Substitutions in a minibinder directed at a glyoxalase

The target is a glyoxalase from Actinomycetes.

Target sequence: MRLHHIQISMPCGQEAEARRFYAEALGLQEVEKPPSLSGRGGCWFRAYDGDVITAEIHLGVEDPFAAAKKAHPGLVCGTTEELVSVAWRIERNGYDVSWVERDTFEGYARFHARDGFGNRVEVMTPRTETAEELSR

Starting minibinder: NKEREELKEILEELIKELEELIEAAKGDEKRKNMYELLLELAKRMLKSPPSAKLMERIIKLAAPIGEDSPDKEKFRKAIDKALKAVRKVKKRSQ

A model of the two together, with the target as the first chain:
Amino acid sequence: MRLHHIQISMPCGQEAEARRFYAEALGLQEVEKPPSLSGRGGCWFRAYDGDVITAEIHLGVEDPFAAAKKAHPGLVCGTTEELVSVAWRIERNGYDVSWVERDTFEGYARFHARDGFGNRVEVMTPRTETAEELSR
Amino acid sequence: NKEREELKEILEELIKELEELIEAAKGDEKRKNMYELLLELAKRMLKSPPSAKLMERIIKLAAPIGEDSPDKEKFRKAIDKALKAVRKVKKRSQ
Repeated sequence: MRLHHIQISMPCGQEAEARRFYAEALGLQEVEKPPSLSGRGGCWFRAYDGDVITAEIHLGVEDPFAAAKKAHPGLVCGTTEELVSVAWRIERNGYDVSWVERDTFEGYARFHARDGFGNRVEVMTPRTETAEELSR
Repeated sequence: NKEREELKEILEELIKELEELIEAAKGDEKRKNMYELLLELAKRMLKSPPSAKLMERIIKLAAPIGEDSPDKEKFRKAIDKALKAVRKVKKRSQ
């Protein structure tokens, strides 16, 4: 069993804002929803490694909207420079990035960001010592 | 071998500039956190053969941040020299 996707809530009619964060800032690729679901609003985003889908996030409309208090996706990127590059791009696009928990997850460096709706997203990479030991 | 030694010397200079950026970023925790991760990576690159792509990415990420350097003209010259050298290595490995 593997994770196929995670659903995150969004306000009705805010697809352009979702694209600004998840595609433009975070760097995920938007994908077309199946025709059977096209009338529900929201938008879908994927991460890839080559041709392989490695993560999929579904933004779905919820009314009334409230951002989750604790629930959030955690995404892994492959390298430290990718982690910094994504954080920099998120901040350049006007979104908040928090490094408060950078070192609190053993074996990883990480940041948390918030989308335009207040949803939290975590992005992390293996620390070099642990990753180098495993990749020998 | 001469190019590898040149890249190593440029990487050592970049590490010194990153250390200066970290000191200058005192009180700016977001910048400090990013510079510290780049410094950690640059130090590991000294211990292992650097990827020309990776060195170019680090240098490009450091470039706009280095405008906070005490001597930003010196920093710009170091960045330009580093990019030129790394791009030569990148061409040969393609």

Every structure and binding outcome here comes from prediction, and none from measurement.

Round 1 takes the starting design as the baseline and makes the substitution I65Q. Ile65, in the binder's third helix, rests against target Trp88. In summary, I65Q is a large predicted setback. The binder can no longer be placed confidently on the target, perhaps because a polar amide covers the indole ring less well than a hydrocarbon side chain does.

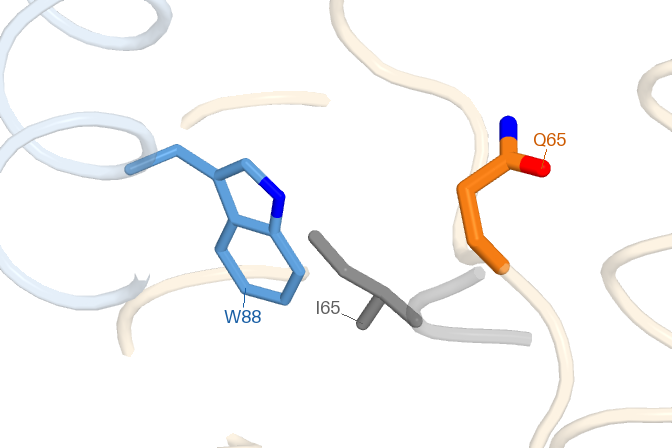
I65Q beside target Trp88, overlaid on the baseline pose, with the old side chain in gray, the new one in orange and the target in blue. Here and below, any dashes link polar atoms that lie close in one sampled model; the text goes by what most predictions agree on, which may be fewer bonds.

Round 2 tries R44I in the binder's second helix, where Arg44 hydrogen bonds to target Thr128 and touches Glu129. Applied to the baseline, R44I strongly disfavors predicted binding. No reliable complex emerges. Isoleucine is short and uncharged, so it probably cannot stand in for arginine at this polar, acidic loop.

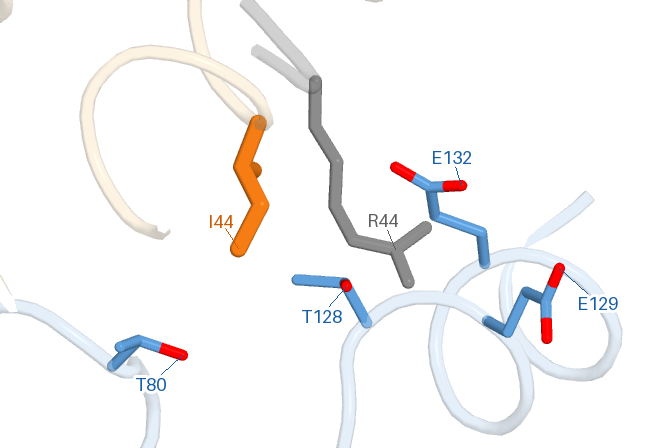
R44I overlaid on the baseline pose, with target Thr80, Thr128, Glu129 and Glu132.

Round 3 combines L38F and I65G. Binder Leu38, in the second helix, contacts target Val84, while Ile65 meets target Trp88. With this pair, the binder's modelled hold loosens sharply, and its position becomes uncertain. Phenylalanine may crowd the valine, and glycine removes a side chain and tends to destabilize helices. Either could be responsible.

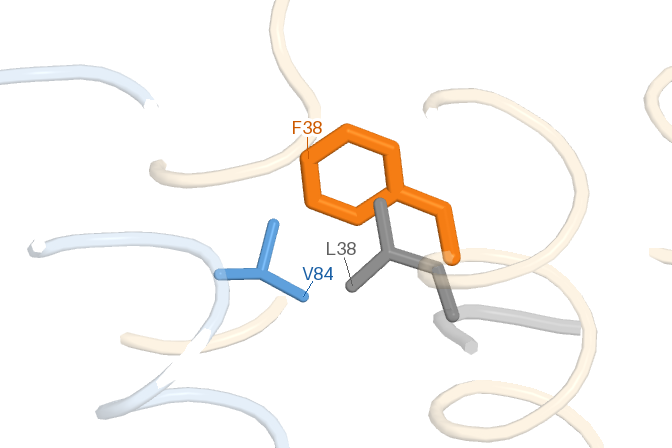
L38F overlaid on the baseline pose, next to target Val84.

Round 4 tests L37I. Binder Leu37 reaches from the second helix in among target Val84, Trp99, Arg102 and Ala109. For predicted binding, L37I is highly detrimental, leaving no trustworthy arrangement of the two chains. Leucine and isoleucine are isomers, so shape is the likely issue: branching next to the backbone may suit both the pocket and the helix less well.

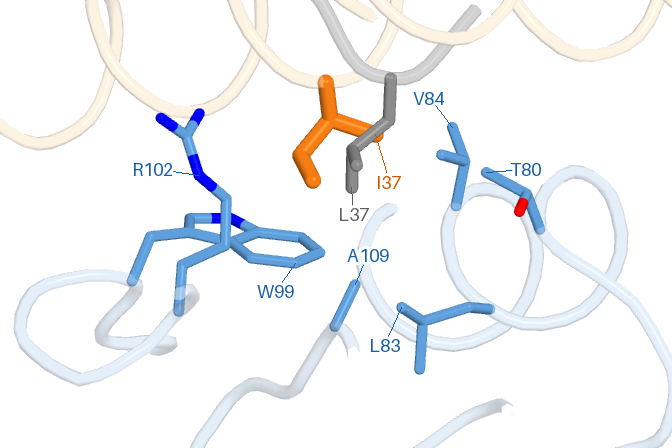
L37I among target Val84, Trp99, Arg102 and Ala109.

Round 5 brings R57Q and L61F to the binder's third helix. Arg57 forms a salt bridge with target Glu81, and Leu61 lies against target Ser85. The pair amounts to a major computed setback, with no clear binding mode. Glutamine lacks the charge for the bridge and phenylalanine may be too bulky, but their effects cannot be separated.

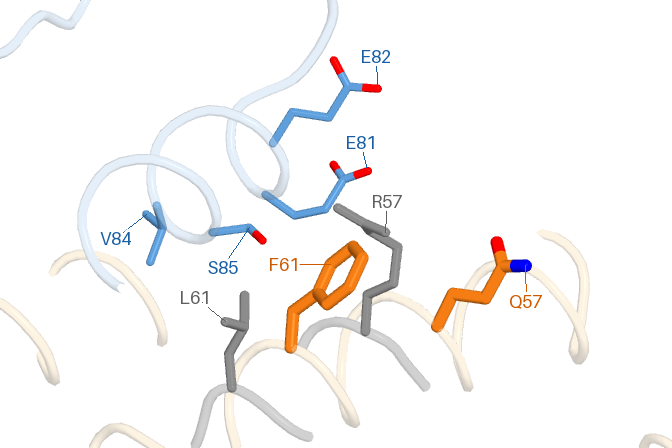
R57Q and L61F overlaid on the baseline pose, with target Glu81, Glu82, Val84 and Ser85.

Round 6 pairs K30E with L54F. Binder Lys30, in the second helix, lies along target Glu91 and Trp99, while Leu54, in the third, only grazes target Glu81. Applied to the baseline, these substitutions are expected to disfavor binding heavily. The docking becomes unreliable. Repulsion between the new glutamate and target Glu91 is plausible, though the added ring may contribute.

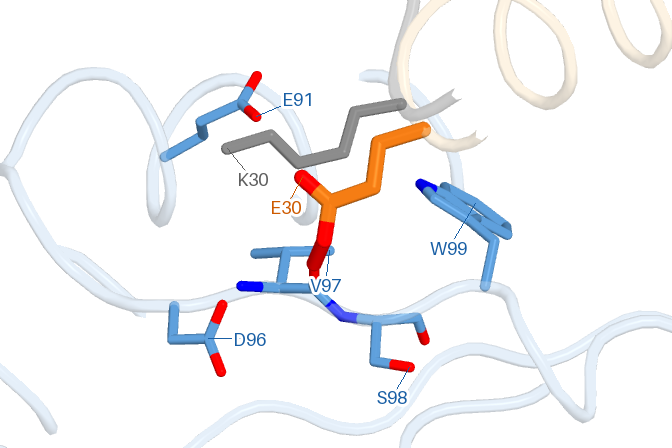
K30E near target Glu91, Asp96, Val97 and Trp99.

Round 7 makes E36Y in the binder's second helix, replacing a glutamate that forms a salt bridge with target Arg102. With E36Y, the predicted hold on the target loosens greatly, and no dependable contacts can be read. A neutral aromatic ring seems a poor replacement for the charge pair.

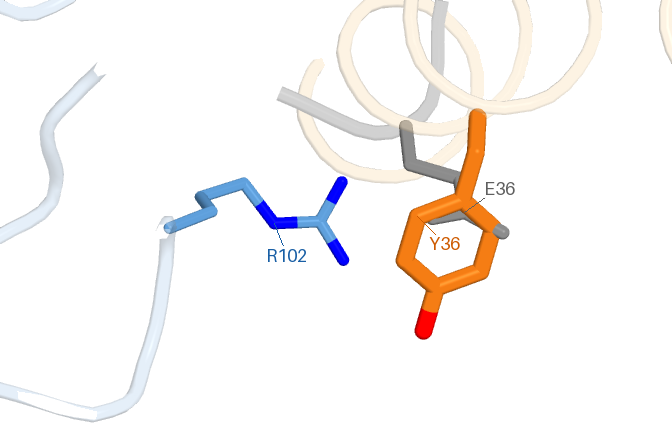
E36Y beside target Arg102.

Round 8 introduces N33F and E40Q in the same helix. Binder Asn33 touches target Trp99 and Arg102 and hydrogen bonds to the latter, through backbone as well as side chain. Binder Glu40 pairs with target Arg127. For modelled binding, the combination is very detrimental. The binder finds no convincing placement, which could reflect crowding at position 33, the missing charge at 40, or both.

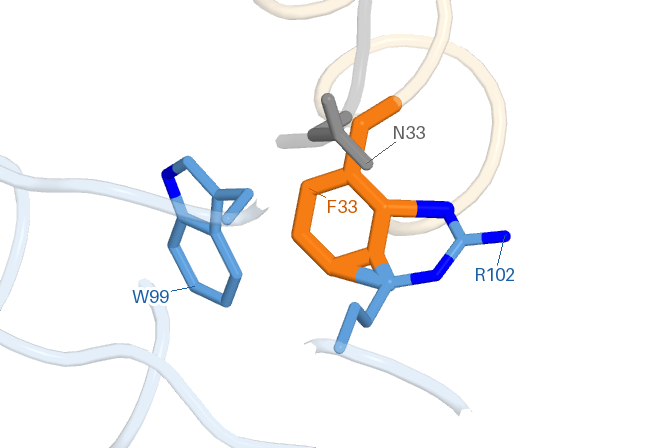
N33F beside target Trp99 and Arg102.

Round 9 tries L37Y with L54S. Binder Leu37 occupies the pocket formed by target Val84, Trp99, Arg102 and Ala109, and Leu54 brushes target Glu81. In summary, this is a severe predicted setback, and the complex is poorly defined. Tyrosine may be too large and polar for the pocket, although the serine cannot be ruled out.

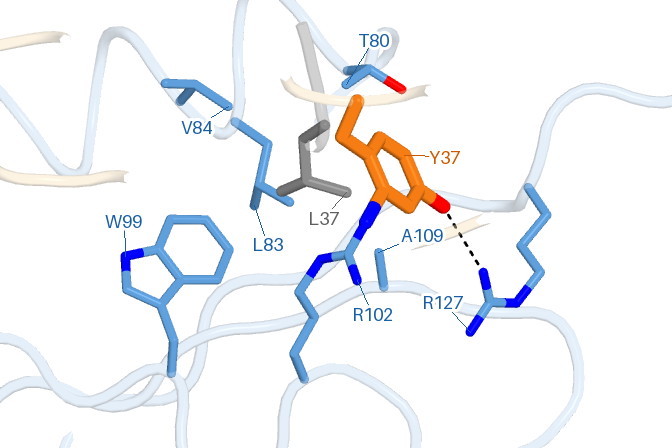
L37Y among target Val84, Trp99, Arg102, Ala109 and Arg127.

Round 10 combines N33W and E36D. Both original binder residues engage target Arg102, Asn33 by hydrogen bonding and Glu36 by a salt bridge, and Asn33 also touches target Trp99. Applied to the baseline, the pair strongly disfavors computed binding. No settled orientation results. Tryptophan may not fit, and aspartate keeps the charge but may lack the reach.

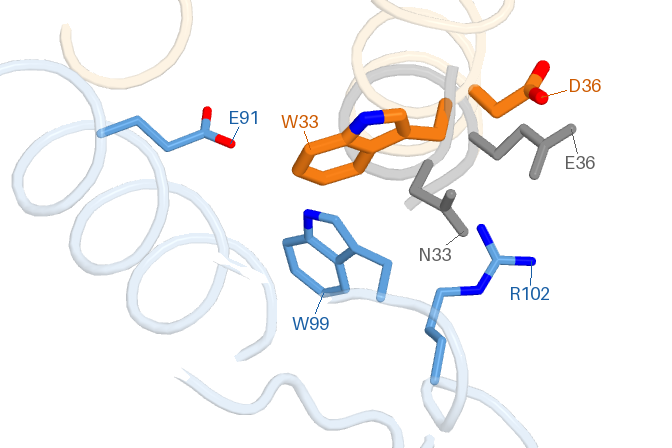
N33W and E36D overlaid on the baseline pose, with target Glu91, Trp99 and Arg102.

Round 11 tests N33S, replacing the binder asparagine that sits against target Trp99 and hydrogen bonds to Arg102. With N33S, the predicted hold on the target tightens greatly. Ser33 still touches both residues and keeps the backbone hydrogen bond to Arg102, though the side-chain bond is gone. Elsewhere, binder Lys30 and Arg44 gain hydrogen bonds to the target backbone, at Val97 and Arg127 respectively. A smaller residue may let the whole helix settle more snugly, outweighing the lost bond. N33S is carried forward into the baseline.

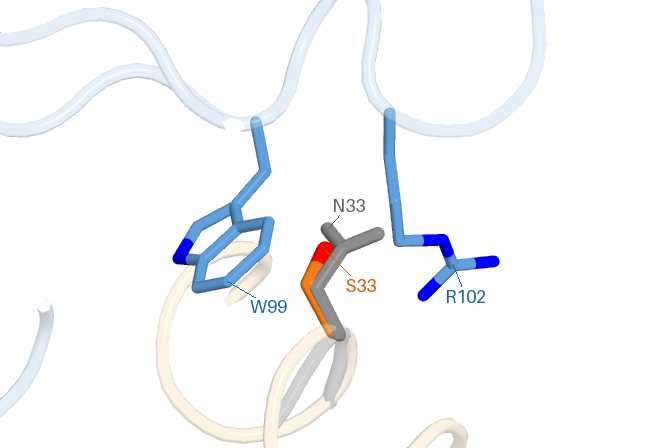
N33S beside target Trp99 and Arg102.

Round 12 makes E36M. In the new baseline, binder Glu36 both lies against target Arg102 and forms a salt bridge with it. For predicted binding, E36M is highly detrimental. Methionine still touches the arginine but offers no bridge, and binder Ser33 trades its backbone hydrogen bond to Arg102 for one through the side chain. As with tyrosine, the result suggests that this position needs a negative charge and that contact alone is not enough.

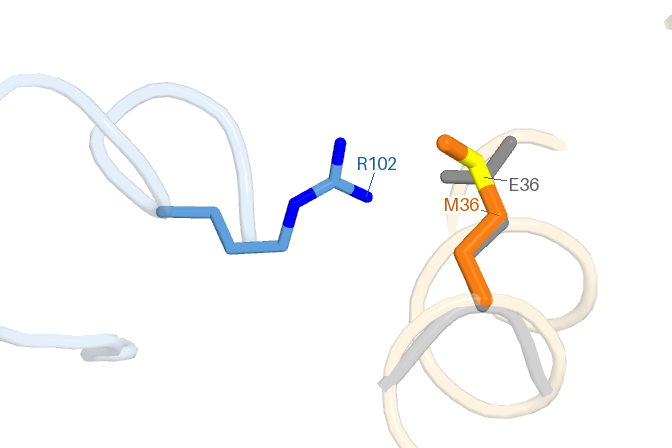
E36M beside target Arg102.

Round 13 changes neighbors in the binder's second helix with E40K and L41V. Glu40 forms a salt bridge with target Arg127, and Leu41 contacts target Thr80 and Glu81. Together they are a large modelled setback, yielding no credible complex. Lysine would face a like charge and valine has less reach than leucine, so both are suspects.

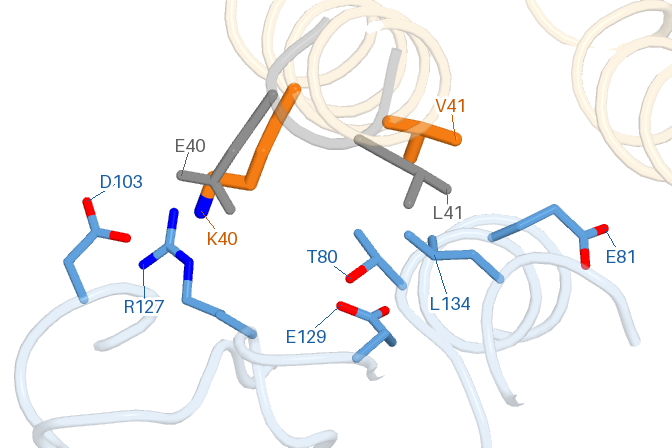
E40K and L41V overlaid on the baseline pose, with target Thr80, Glu81 and Arg127.

Round 14 pairs E40L with L61Y. Binder Glu40 is the partner of target Arg127, and Leu61 now nestles against target Val84, Ser85 and Trp88. Applied to the baseline, the pair is predicted to disfavor binding severely. Where the binder sits is left in doubt. Leucine cannot make the salt bridge, and tyrosine may overfill the space against the target helix.

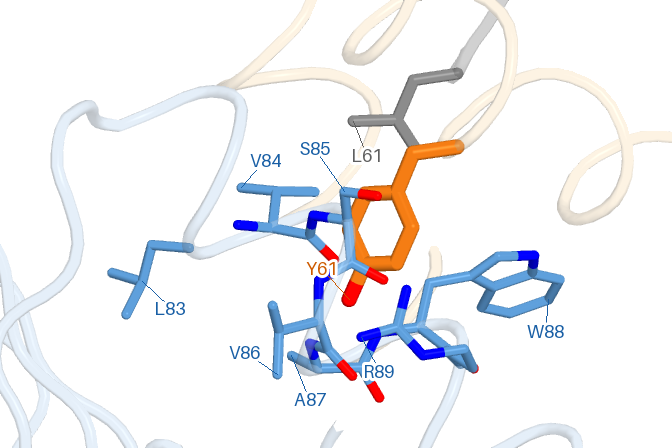
L61Y overlaid on the baseline pose, with target Val84, Ser85 and Trp88.

Round 15 tries R44N and L54F. Binder Arg44 now lies against target Arg127, hydrogen bonds to its backbone and forms a salt bridge with Glu129. Binder Leu54 touches target Glu81 and Leu134. With these substitutions, the computed hold loosens drastically and the interface cannot be resolved. Asparagine probably falls short of the loop, while phenylalanine may crowd its own site.

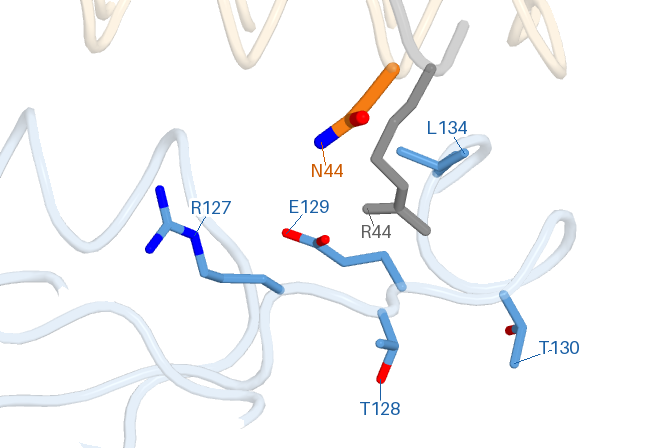
R44N overlaid on the baseline pose, with target Arg127, Thr128, Glu129 and Leu134.

Round 16 combines R44M and S51T. Binder Arg44 engages target Arg127 and Glu129, and Ser51, in a binder loop, touches target Ser135. For expected binding, the combination is very detrimental, giving no reliable bound structure. Methionine has much of arginine's length but lacks its charge and hydrogen bond donors. That explanation fits the other substitutions at 44, although threonine is not tested alone.

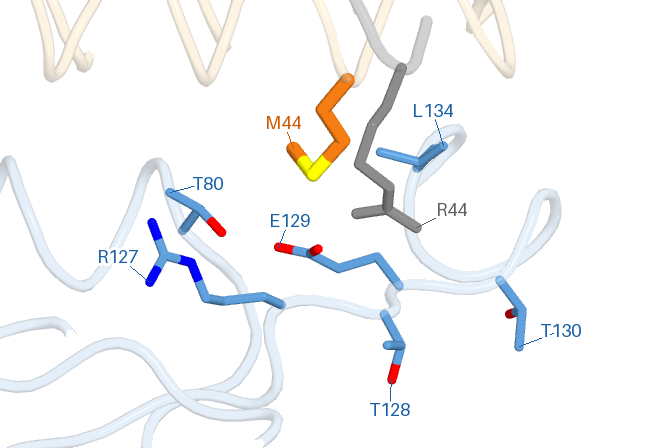
R44M overlaid on the baseline pose, with target Thr80, Arg127, Thr128 and Glu129.

Round 17 introduces S51N and P64A. Binder Ser51 meets target Ser135, and Pro64, in the third helix, rests on target Trp88. In summary, the pair is a predicted improvement. Asn51 keeps the contact and adds hydrogen bonds to the backbone of target Leu134 and Ser135, while Ala64 still touches Trp88. The longer amide may secure the target's tail, and alanine generally suits a helix better than proline, but neither can be credited alone. Both join N33S in the baseline.

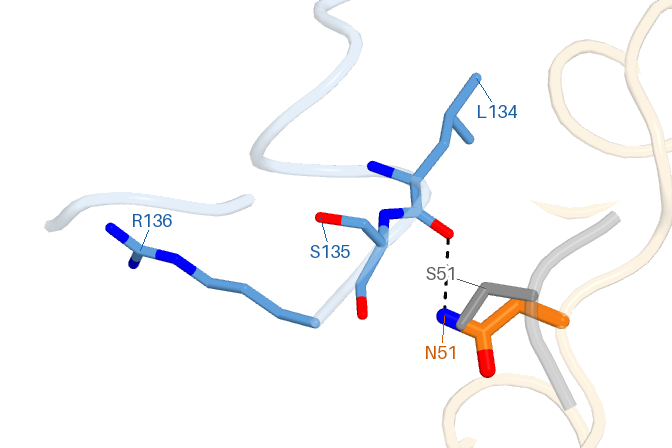
S51N with target Leu134, Ser135 and Arg136.

Round 18 makes D71S in a binder loop and R87E in the binder's fourth helix. Neither original residue is in lasting contact with the target. Applied to the baseline, the pair is roughly neutral for predicted binding. The new residues also stay out of the interface, which probably explains why their changes in charge matter so little. They are not carried forward.

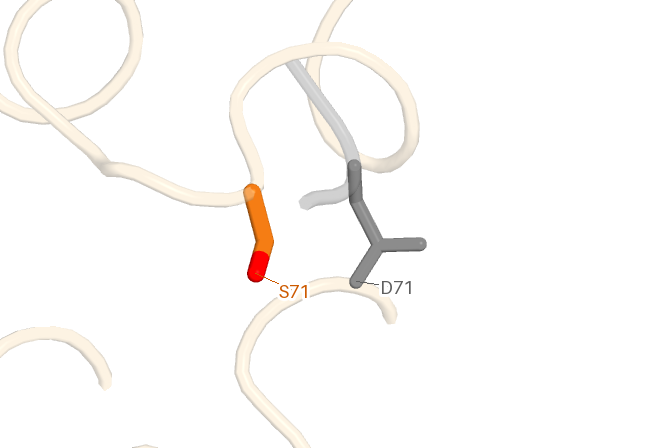
D71S, with the baseline binder overlaid on the new pose and no target residue near enough to draw.

Round 19 tests L37F, replacing the binder leucine enclosed by target Val84, Trp99, Arg102 and Ala109. With L37F, the modelled hold loosens greatly. Phe37 keeps those neighbors and also reaches target Thr80. However, binder Lys30 loses a salt bridge with target Glu91, Ser33 loses its backbone hydrogen bond to target Arg102, and Leu41 parts from target Thr80. The larger ring seems to wedge the helix out of position, gaining a local contact at the expense of others.

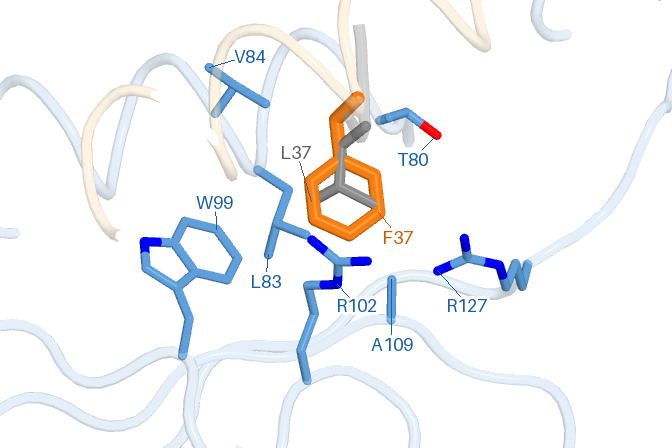
L37F among target Thr80, Val84, Trp99, Arg102 and Ala109.

The best design overall carries N33S, S51N and P64A. Its interface is modelled with confidence, and it is predicted to bind far better than the starting design.

Final minibinder: NKEREELKEILEELIKELEELIEAAKGDEKRKSMYELLLELAKRMLKSPPNAKLMERIIKLAAAIGEDSPDKEKFRKAIDKALKAVRKVKKRSQ

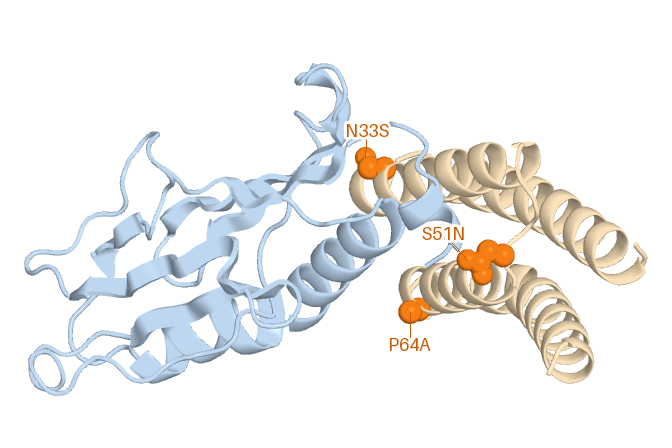
The final complex, with the target in pale blue, the binder in pale orange and the side chains from N33S, S51N and P64A as orange spheres.

The predictions favor a binder that lays a closely fitted nonpolar surface over target Val84, Trp88 and Trp99. Binder Leu37 is central, and neither its isomer nor an aromatic ring replaces it. Around it lie Met34, Leu38, Leu41, Leu61, Ala64 and Ile65. Of these, only Ile65 is changed alone, and it fares far better than polar glutamine.

Around that core, the predictions favor complementary charges: binder Lys30 for target Glu91 and Asp96, Glu36 for target Arg102, Glu40 for target Arg127, and Arg57 for target Glu81, with Arg44 hydrogen bonding to target Thr80 and the Arg127 backbone. The evidence is most direct for Glu36 and Arg44, since the others change only in pairs. A small serine is favored at binder position 33, as is Asn51 at the target's tail when combined with Ala64. The changes to avoid, by these predictions, are adding aromatic bulk within the interface, making its core polar, and removing or reversing the charges around its rim.